# Nanobody design against a cupin domain protein

The target was an (S)-ureidoglycine aminohydrolase cupin domain-containing protein from Gammaproteobacteria.

Target sequence: MAQNIDSILNFAKLDTAIERYKLDTEKVLMGDPEQELQNHYSSDCEQFHAGVWQGDIGTWKVSYSEHEYCEILAGASKVTDKNGHSITVKTGDRFVIPAGFEGTWEVLDNCRKVYVIFESNAQ

Starting nanobody, numbered sequentially: QVQLVESGGGLVQPGGRLRLSCAASGFKFWDVAVQWYRQSPGTERELVAAISSSGAYTDYGDSVKGRFTISRDNAKTTVYLEMNSLKPEDTATYYCSAYYLYIVYWGRGTQVTVSS

Modelled complex:
Amino acid sequence: MAQNIDSILNFAKLDTAIERYKLDTEKVLMGDPEQELQNHYSSDCEQFHAGVWQGDIGTWKVSYSEHEYCEILAGASKVTDKNGHSITVKTGDRFVIPAGFEGTWEVLDNCRKVYVIFESNAQ
Amino acid sequence: QVQLVESGGGLVQPGGRLRLSCAASGFKFWDVAVQWYRQSPGTERELVAAISSSGAYTDYGDSVKGRFTISRDNAKTTVYLEMNSLKPEDTATYYCSAYYLYIVYWGRGTQVTVSS
């Protein structure tokens, strides 16, 4: 199908429903964090997704099978690798978590981000 | 691609039993938690039961504790809901749900009707 201006998705103009989700209990280390999701776009092949995420205070294990671009819109979080080294990310920060990263994500102040992810379906 | 398919609903008398199944495909089932929700017309969807990815942790809505049991068989990529001592207020469409990569997936639902 040909793409045109009507094919362009502006998040501000979409009526994407908010989905609420509690993390897998086995992965939660601290708190009882709840997630809110508006996944605005998924490619037909389901390898590419883009949207907005918001998470409550808590800490959980992460293991990334996908590459993820993040832009923090509000709040702050701390990302820690398996060696115990951390970065703090806050409003205005833009970064990529590459596939293969393992560690923890901690929400320090109710955190809202844009995400863009790619996960290969290879295999 | 990702699919959740519920089955096992039906009509049952009060005090009866049913077993619901949620068959999953299209993702790494072993890595995700699964929930059962239900909804009656004119009400909000409510959590019935949840099970962690390994099955080690379960949780239940207050109205079903002691009567319903959630379990999973990761080899069959299926989650079960055993419903005992069914009451008319358990009448609803039952949905299974799972989260994977920023998307909450829902099945189409299976109807459970408990009538005297």
């Amino acid at each position: 199908m040909a793409q045109n201006i009507d094919s362009i998705l502006n998040f501000a103009k979409l009526d994407t429903a908010i989905e609420r989700y509690k993390l897998d209990t086995e992965k939660v280390l601290m708190g009882d964090p709840e997630q809110e999701l508006q996944n605005h776009y998924s490619s037909d092949c389901e390898q590419f997704h883009a949207g907005v995420w918001q998470g409550d205070i808590g800490t959980w294990k992460v293991s990334y099978s996908e590459h993820e671009y993040c832009e923090i819109l509000a709040g702050a979080s701390k990302v820690t690798d398996k060696n115990g080294h951390s970065i703090t990310v806050k409003t205005g920060d833009r970064f990529v978590i590459p596939a293969g990263f393992e560690g923890t994500w901690e929400v320090l102040d109710n955190c809202r981000k844009v995400y863009v992810i790619f996960e290969s379906n290879a295999q | 691609q990702v699919q959740l398919v519920e089955s096992g609903g039906g009509l049952v008398q009060p005090g009866g039993r049913l077993r619901l199944s949620c068959a999953a495909s299209g993702f790494k089932f072993w890595d995700v938690a699964v929930q059962w929700y239900r909804q009656s017309p004119g009400t909000e969807r409510e959590l019935v039961a949840a099970i962690s990815s390994s099955g080690a942790y379960t949780d239940y809505g207050d109205s079903v504790k002691g009567r319903f049991t959630i379990s999973r068989d990761n080899a069959k990529t299926t989650v079960y809901l055993e419903m005992n001592s069914l009451k008319p207020e358990d009448t609803a469409t039952y949905y299974c749900s799972a989260y994977y990569l920023y998307i909450v997936y829902w099945g189409r639902g299976t109807q459970v009707t408990v009538s005297s």

None of these binders was made or tested; all structures and binding effects are predictions.

1. Predicted binding after Q35V+L101R+Y102V deteriorated. In CDR3, Y102 had packed against target L37, W53, Y115 and I117 and hydrogen-bonded to E68 and K113; valine kept only part of the packing. R101 formed salt bridges with target E66 and E119, while binder Y100 lost its bond to E119. Position 35 made no lasting contact either way. The starting design remained the template.

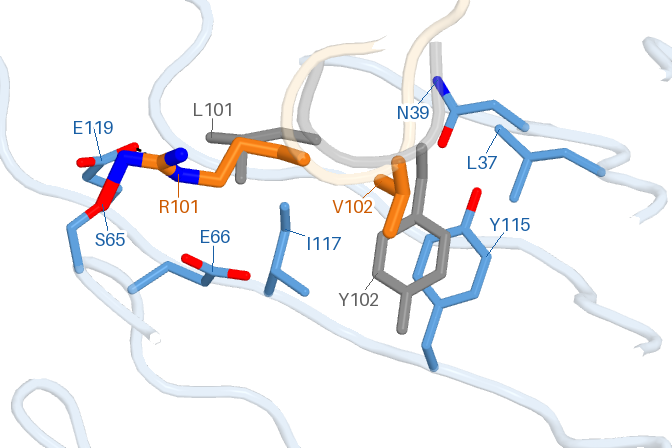
Y102V and L101R near target L37, E66 and E119, with old side chains gray, new ones orange and target residues blue. Each close-up shows one of several predicted models, with close polar atoms joined by dashes; the text follows the consensus of the predictions, so the two can differ.

2. All told, the S52D+Y99T+V104A candidate was predicted to bind much more weakly. In CDR2, S52 had hydrogen-bonded to target E26; aspartate put a negative charge beside D24 and E26, probably repelling them. Binder S53 and S54 lost their backbone bonds to E26. T99 kept target Y21 but lost L37, and A104 still met E19.

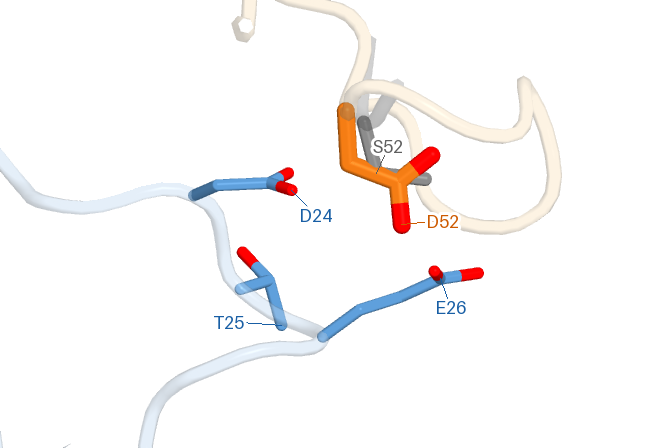
S52D beside target D24, T25 and E26.

3. For S52N+Y102T+V104N, the computed effect on binding was unfavorable. N52 bonded to target T25 instead of E26, and neighboring binder serines lost bonds to E26. T102 found target N39 but no longer reached W53, E68 or K113, while N104 only grazed E19.

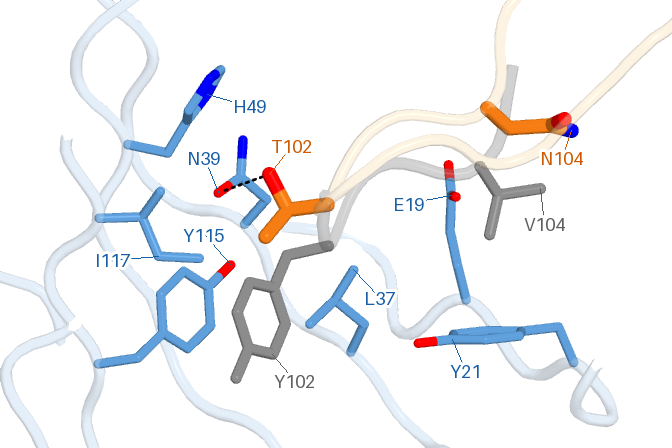
Y102T and V104N near target E19, L37, N39 and Y115.

4. The expected effect of S53G+L101A was weaker binding. Without a hydroxyl, G53 kept only a backbone bond to target D24, where serine had held both D24 and E26. A101 gave up nearly all of leucine's packing against target E66, I117 and E119. A new salt bridge from binder D31 to target K27 apparently did not compensate.

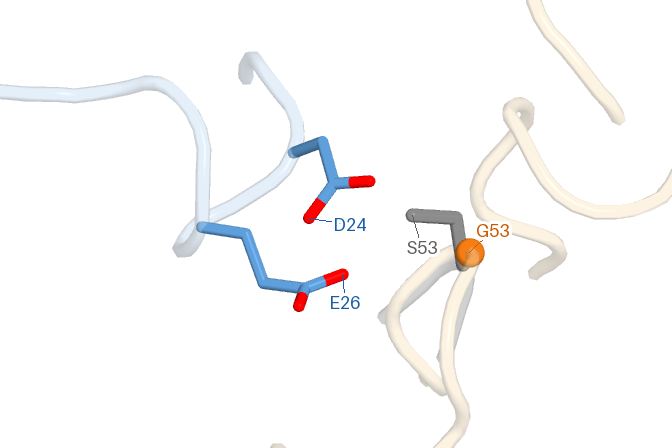
S53G beside target D24 and E26.

5. Modelled binding after S52R+S54N+Y99W deteriorated sharply. The changes replaced two serines bonded to target E26 and enlarged the ring lying against Y21 and L37. The candidate could not be placed reliably on the target, so its contacts offered no explanation.

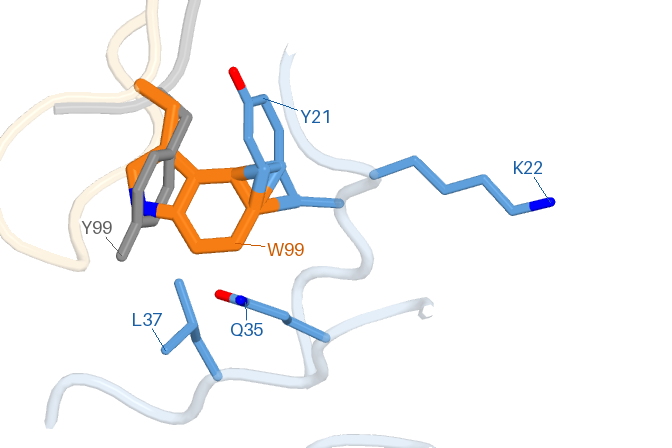
Y99W near target Y21 and L37.

6. Overall, S54T+A56R+Y99V was predicted to bind more strongly. A56 had made no stable contact, whereas R56 packed against target E26 and formed a salt bridge with it, plausibly suiting this acidic patch. T54 also bonded to E26, although binder S53 no longer did. V99 retained target Y21 without L37. All three changes entered the template.

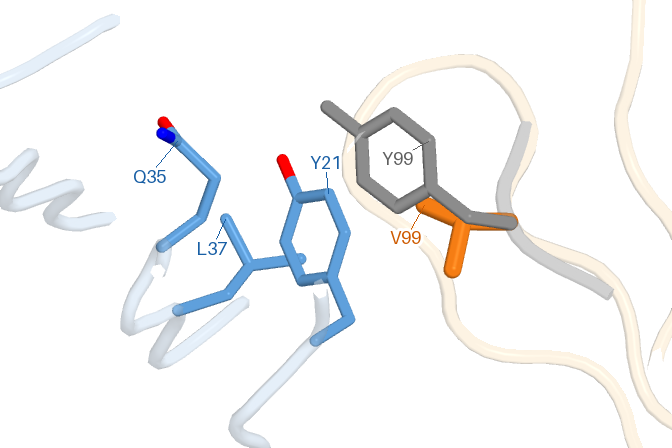
Y99V near target Y21, Q35 and L37.

7. The predicted effect of Y102M+I103Y was unfavorable for binding. Methionine preserved much of tyrosine's hydrophobic packing but could not supply its hydrogen bonds to target E68 and K113, suggesting that filling the space was insufficient. Y103 kept isoleucine's contact with target N39 but lost H49.

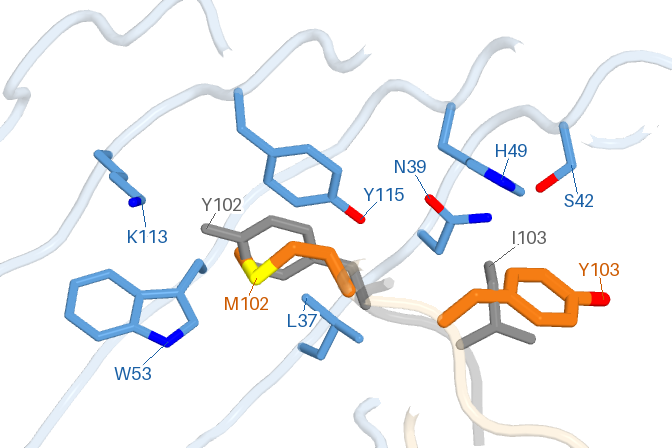
Y102M and I103Y near target N39, H49, W53 and K113.

8. With Y100T+I103L, binding was expected to weaken. The shorter T100 lost tyrosine's hydrogen bond to target E119, while L103 met N39 and H49 as isoleucine had. Farther away, binder R56 lost its salt bridge to target E26 and V2 its backbone bond to E46, so the cost may not have been purely local.

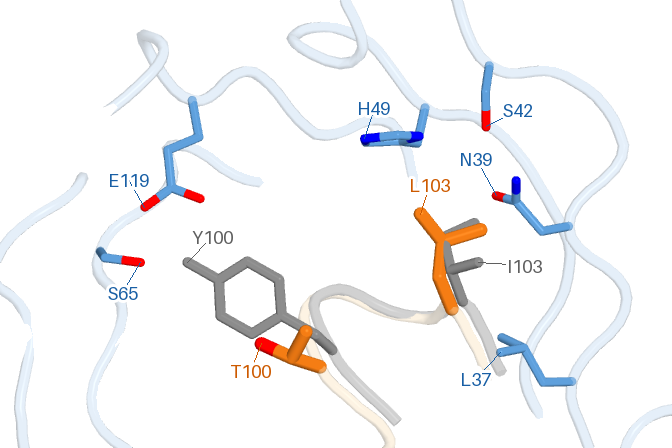
I103L and Y100T near target N39, H49 and E119.

9. Computed binding after S52T+Y102N fell steeply. T52 preserved the hydrogen bond to target E26, but binder R56 lost its hold on that residue. N102 still touched target L37, Y115 and I117 but not W53, E68 or K113; a polar group alone seemingly could not replace tyrosine's reach.

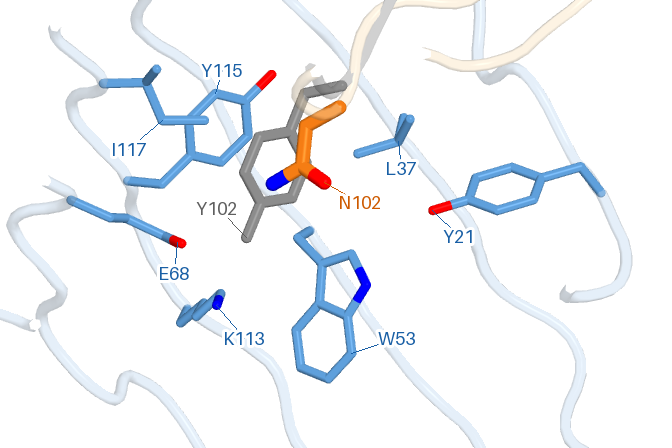
Y102N near target W53, E68, K113 and Y115.

10. Taken together, F29D+I103R+V104I gave a candidate predicted to bind more strongly. R103 exchanged packing on target H49 for S42 and added a salt bridge to E46, a likely benefit. The larger I104 reached target Y21 as well as E19. Position 29 in CDR1 had no persistent contact before or after, though neighboring K28 now met target E119. This candidate became the template.

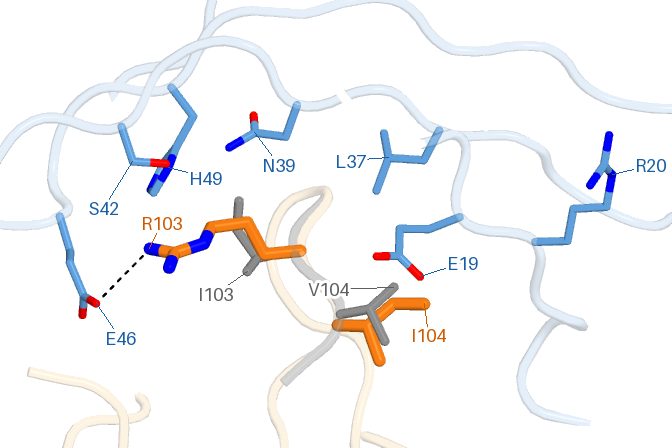
I103R and V104I near target E19, N39, S42 and E46.

11. For S52R+T54S+V99L, the modelled effect on binding was strongly unfavorable. Despite its positive charge, R52 formed no salt bridge with target D24 or E26, and bonded to T25 in place of E26. Its bulk may have disturbed the loop, as binder Y57 lost contact with T25. S54 still bonded to target E26, and L99 still met Y21, which binder I104 lost.

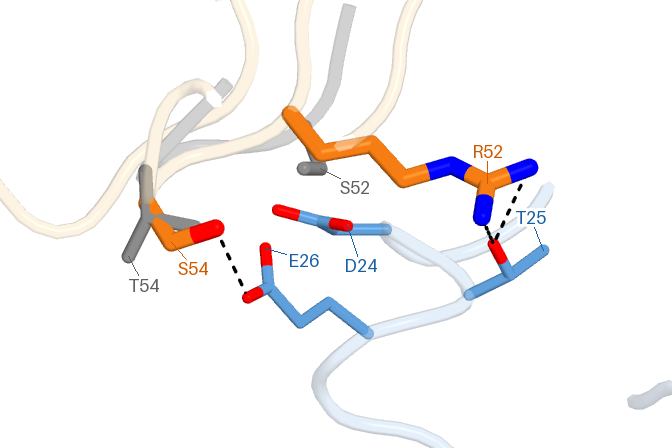
S52R and T54S beside target D24, T25 and E26.

12. The expected result of D31Q+Y100K+R103H was weaker binding. Q31 lost aspartate's salt bridge and backbone bond to target K27, while also removing a like-charge approach to D24. K100 did not replace tyrosine's bond to target E119, despite its complementary charge. H103 lost the bridge to target E46 and only brushed L37 and N39.

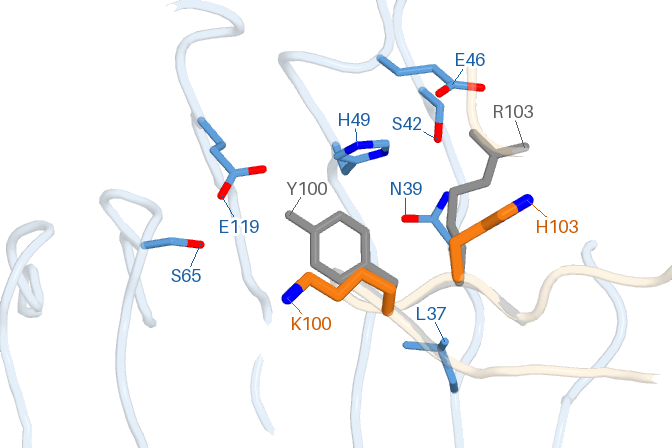
R103H and Y100K near target N39, E46 and E119.

13. Predicted binding after T54R+Y100R improved. R100 turned a hydrogen bond with target E119 into a salt bridge and also bonded to S65, perhaps because arginine reaches farther and offers more donors than lysine. R54 packed against target E26 and bonded through the backbone, without a salt bridge. Binder Q1 and V2 lost their contacts around target E46. Both changes joined the template.

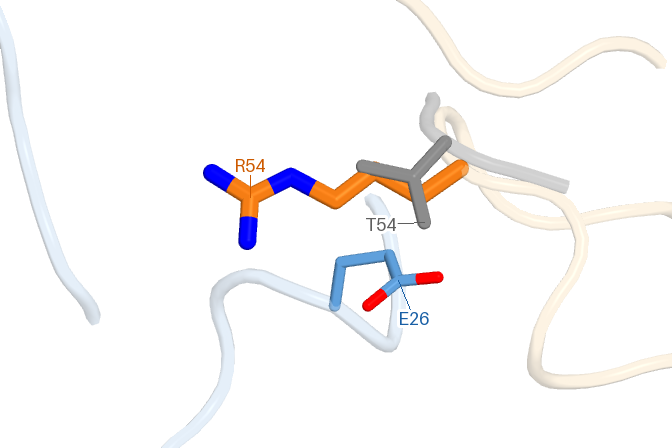
T54R beside target E26.

14. On balance, R56F+Y102F+Y105E was predicted to bind far more weakly. Lacking the hydroxyl, F102 lost the bonds to target E68 and K113 and shifted from L37, Y115 and I117 toward Y64 and W105. Binder L101 moved too, and R100 lost target S65. F56 kept arginine's contacts with target E26, while E105 lost a marginal contact with E46.

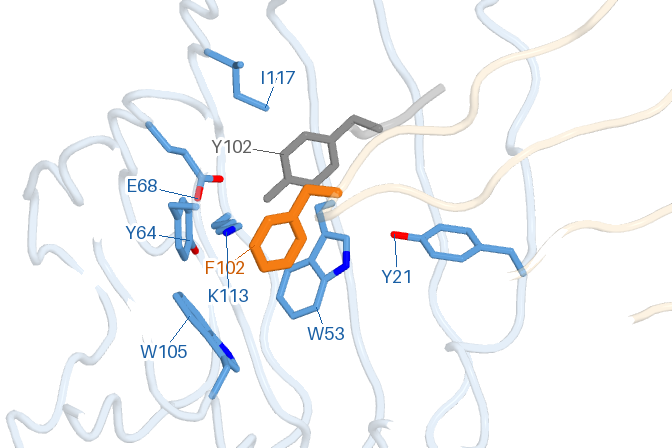
Y102F near target W53, Y64, E68 and K113.

15. The computed effect of S52A+Y57S+L101V on binding was unfavorable. A52 still touched target E26 but had no hydroxyl to bond with it. S57 traded a ring packed against target T25 and E26 for a hydrogen bond to T25. V101 kept target E66 and met I117 instead of E119.

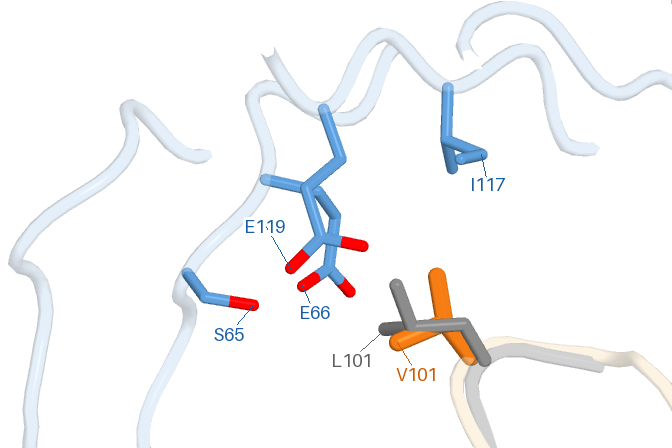
L101V near target E66, I117 and E119.

16. S53D+R54F+R103D was expected to make binding much weaker. No trustworthy pose emerged, leaving the cause uncertain. Repulsion was plausible, because aspartates replaced the binder residues that had bonded to target D24 and E46, while F54 removed a positive charge near E26.

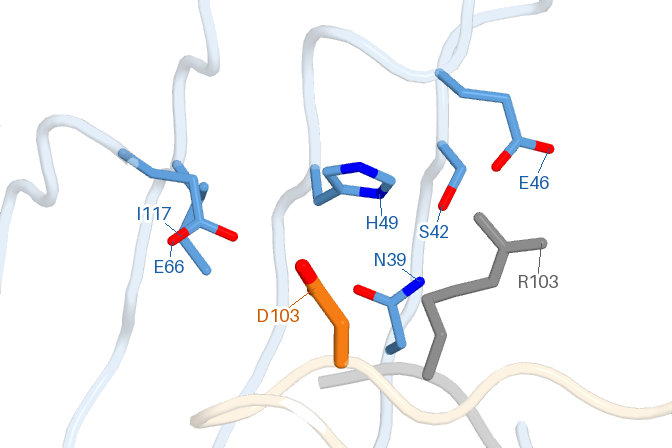
R103D near target E46 and H49.

17. Modelled binding after D31I+R103K+Y105I declined. K103 preserved both the salt bridge to target E46 and the packing on H49. I31, however, lost the bonds to target K27, which may have mattered more. I105 lost a faint contact with target E46, and binder R100 no longer bonded to S65.

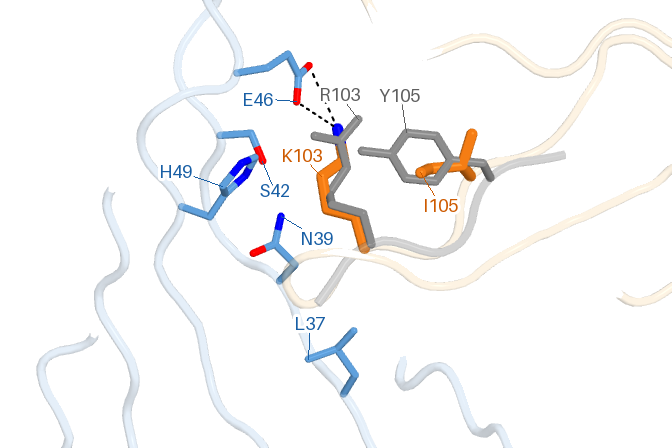
R103K and Y105I near target E46 and H49.

18. Altogether, D31P+A33L+S52T was predicted to bind much more weakly. Proline removed the salt bridge and backbone bond to target K27. L33 still lay against target D24 and T52 still bonded to E26, so the contacts only partly explained a drop this large.

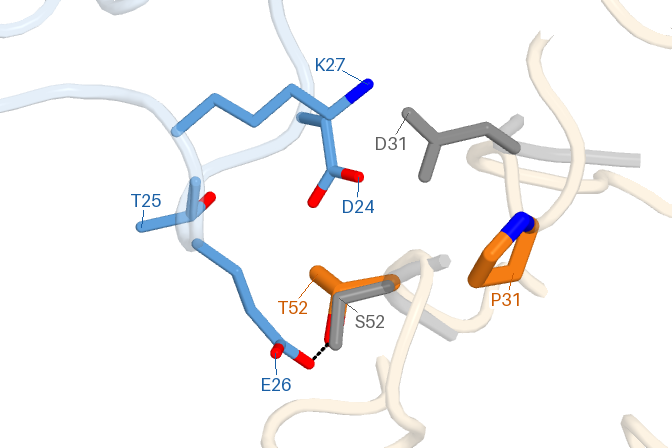
S52T and D31P near target D24, E26 and K27.

Candidate 13 was the best overall, with a confidently modelled interface and far stronger predicted binding than the start. It carried F29D+S54R+A56R+Y99V+Y100R+I103R+V104I.

Final sequence: QVQLVESGGGLVQPGGRLRLSCAASGFKDWDVAVQWYRQSPGTERELVAAISSRGRYTDYGDSVKGRFTISRDNAKTTVYLEMNSLKPEDTATYYCSAVRLYRIYWGRGTQVTVSS

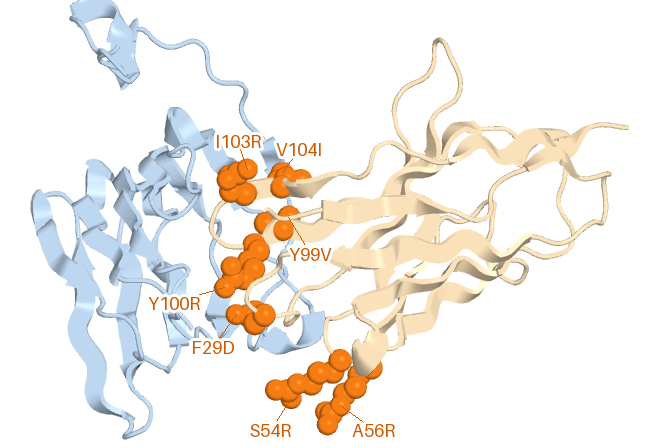
The final complex, with the target pale blue, the binder pale orange and changed side chains as orange spheres.

Because changes always came in groups, individual contributions remain inferences. The predictions favor tyrosine at binder position 102, with its ring against target L37, W53, Y115 and I117 and its hydroxyl bonded to E68 and K113. Around it, they favor R100 facing target E119 and S65, L101 against E66, R103 facing E46, and aliphatic residues at 99 and 104 against Y21 and E19.

At the target's D24–K27 patch, the predictions favor small hydroxyl side chains at binder 52 and 53, specifically serine, with arginines at 54 and 56, Y57 for packing, and D31 paired with target K27. They disfavor replacing Y102 or S52, shrinking L101, and placing acids at 52, 53 or 103. Positive charge appears useful only where it fits: candidates with R52, K100 or R101 all had weaker predicted binding.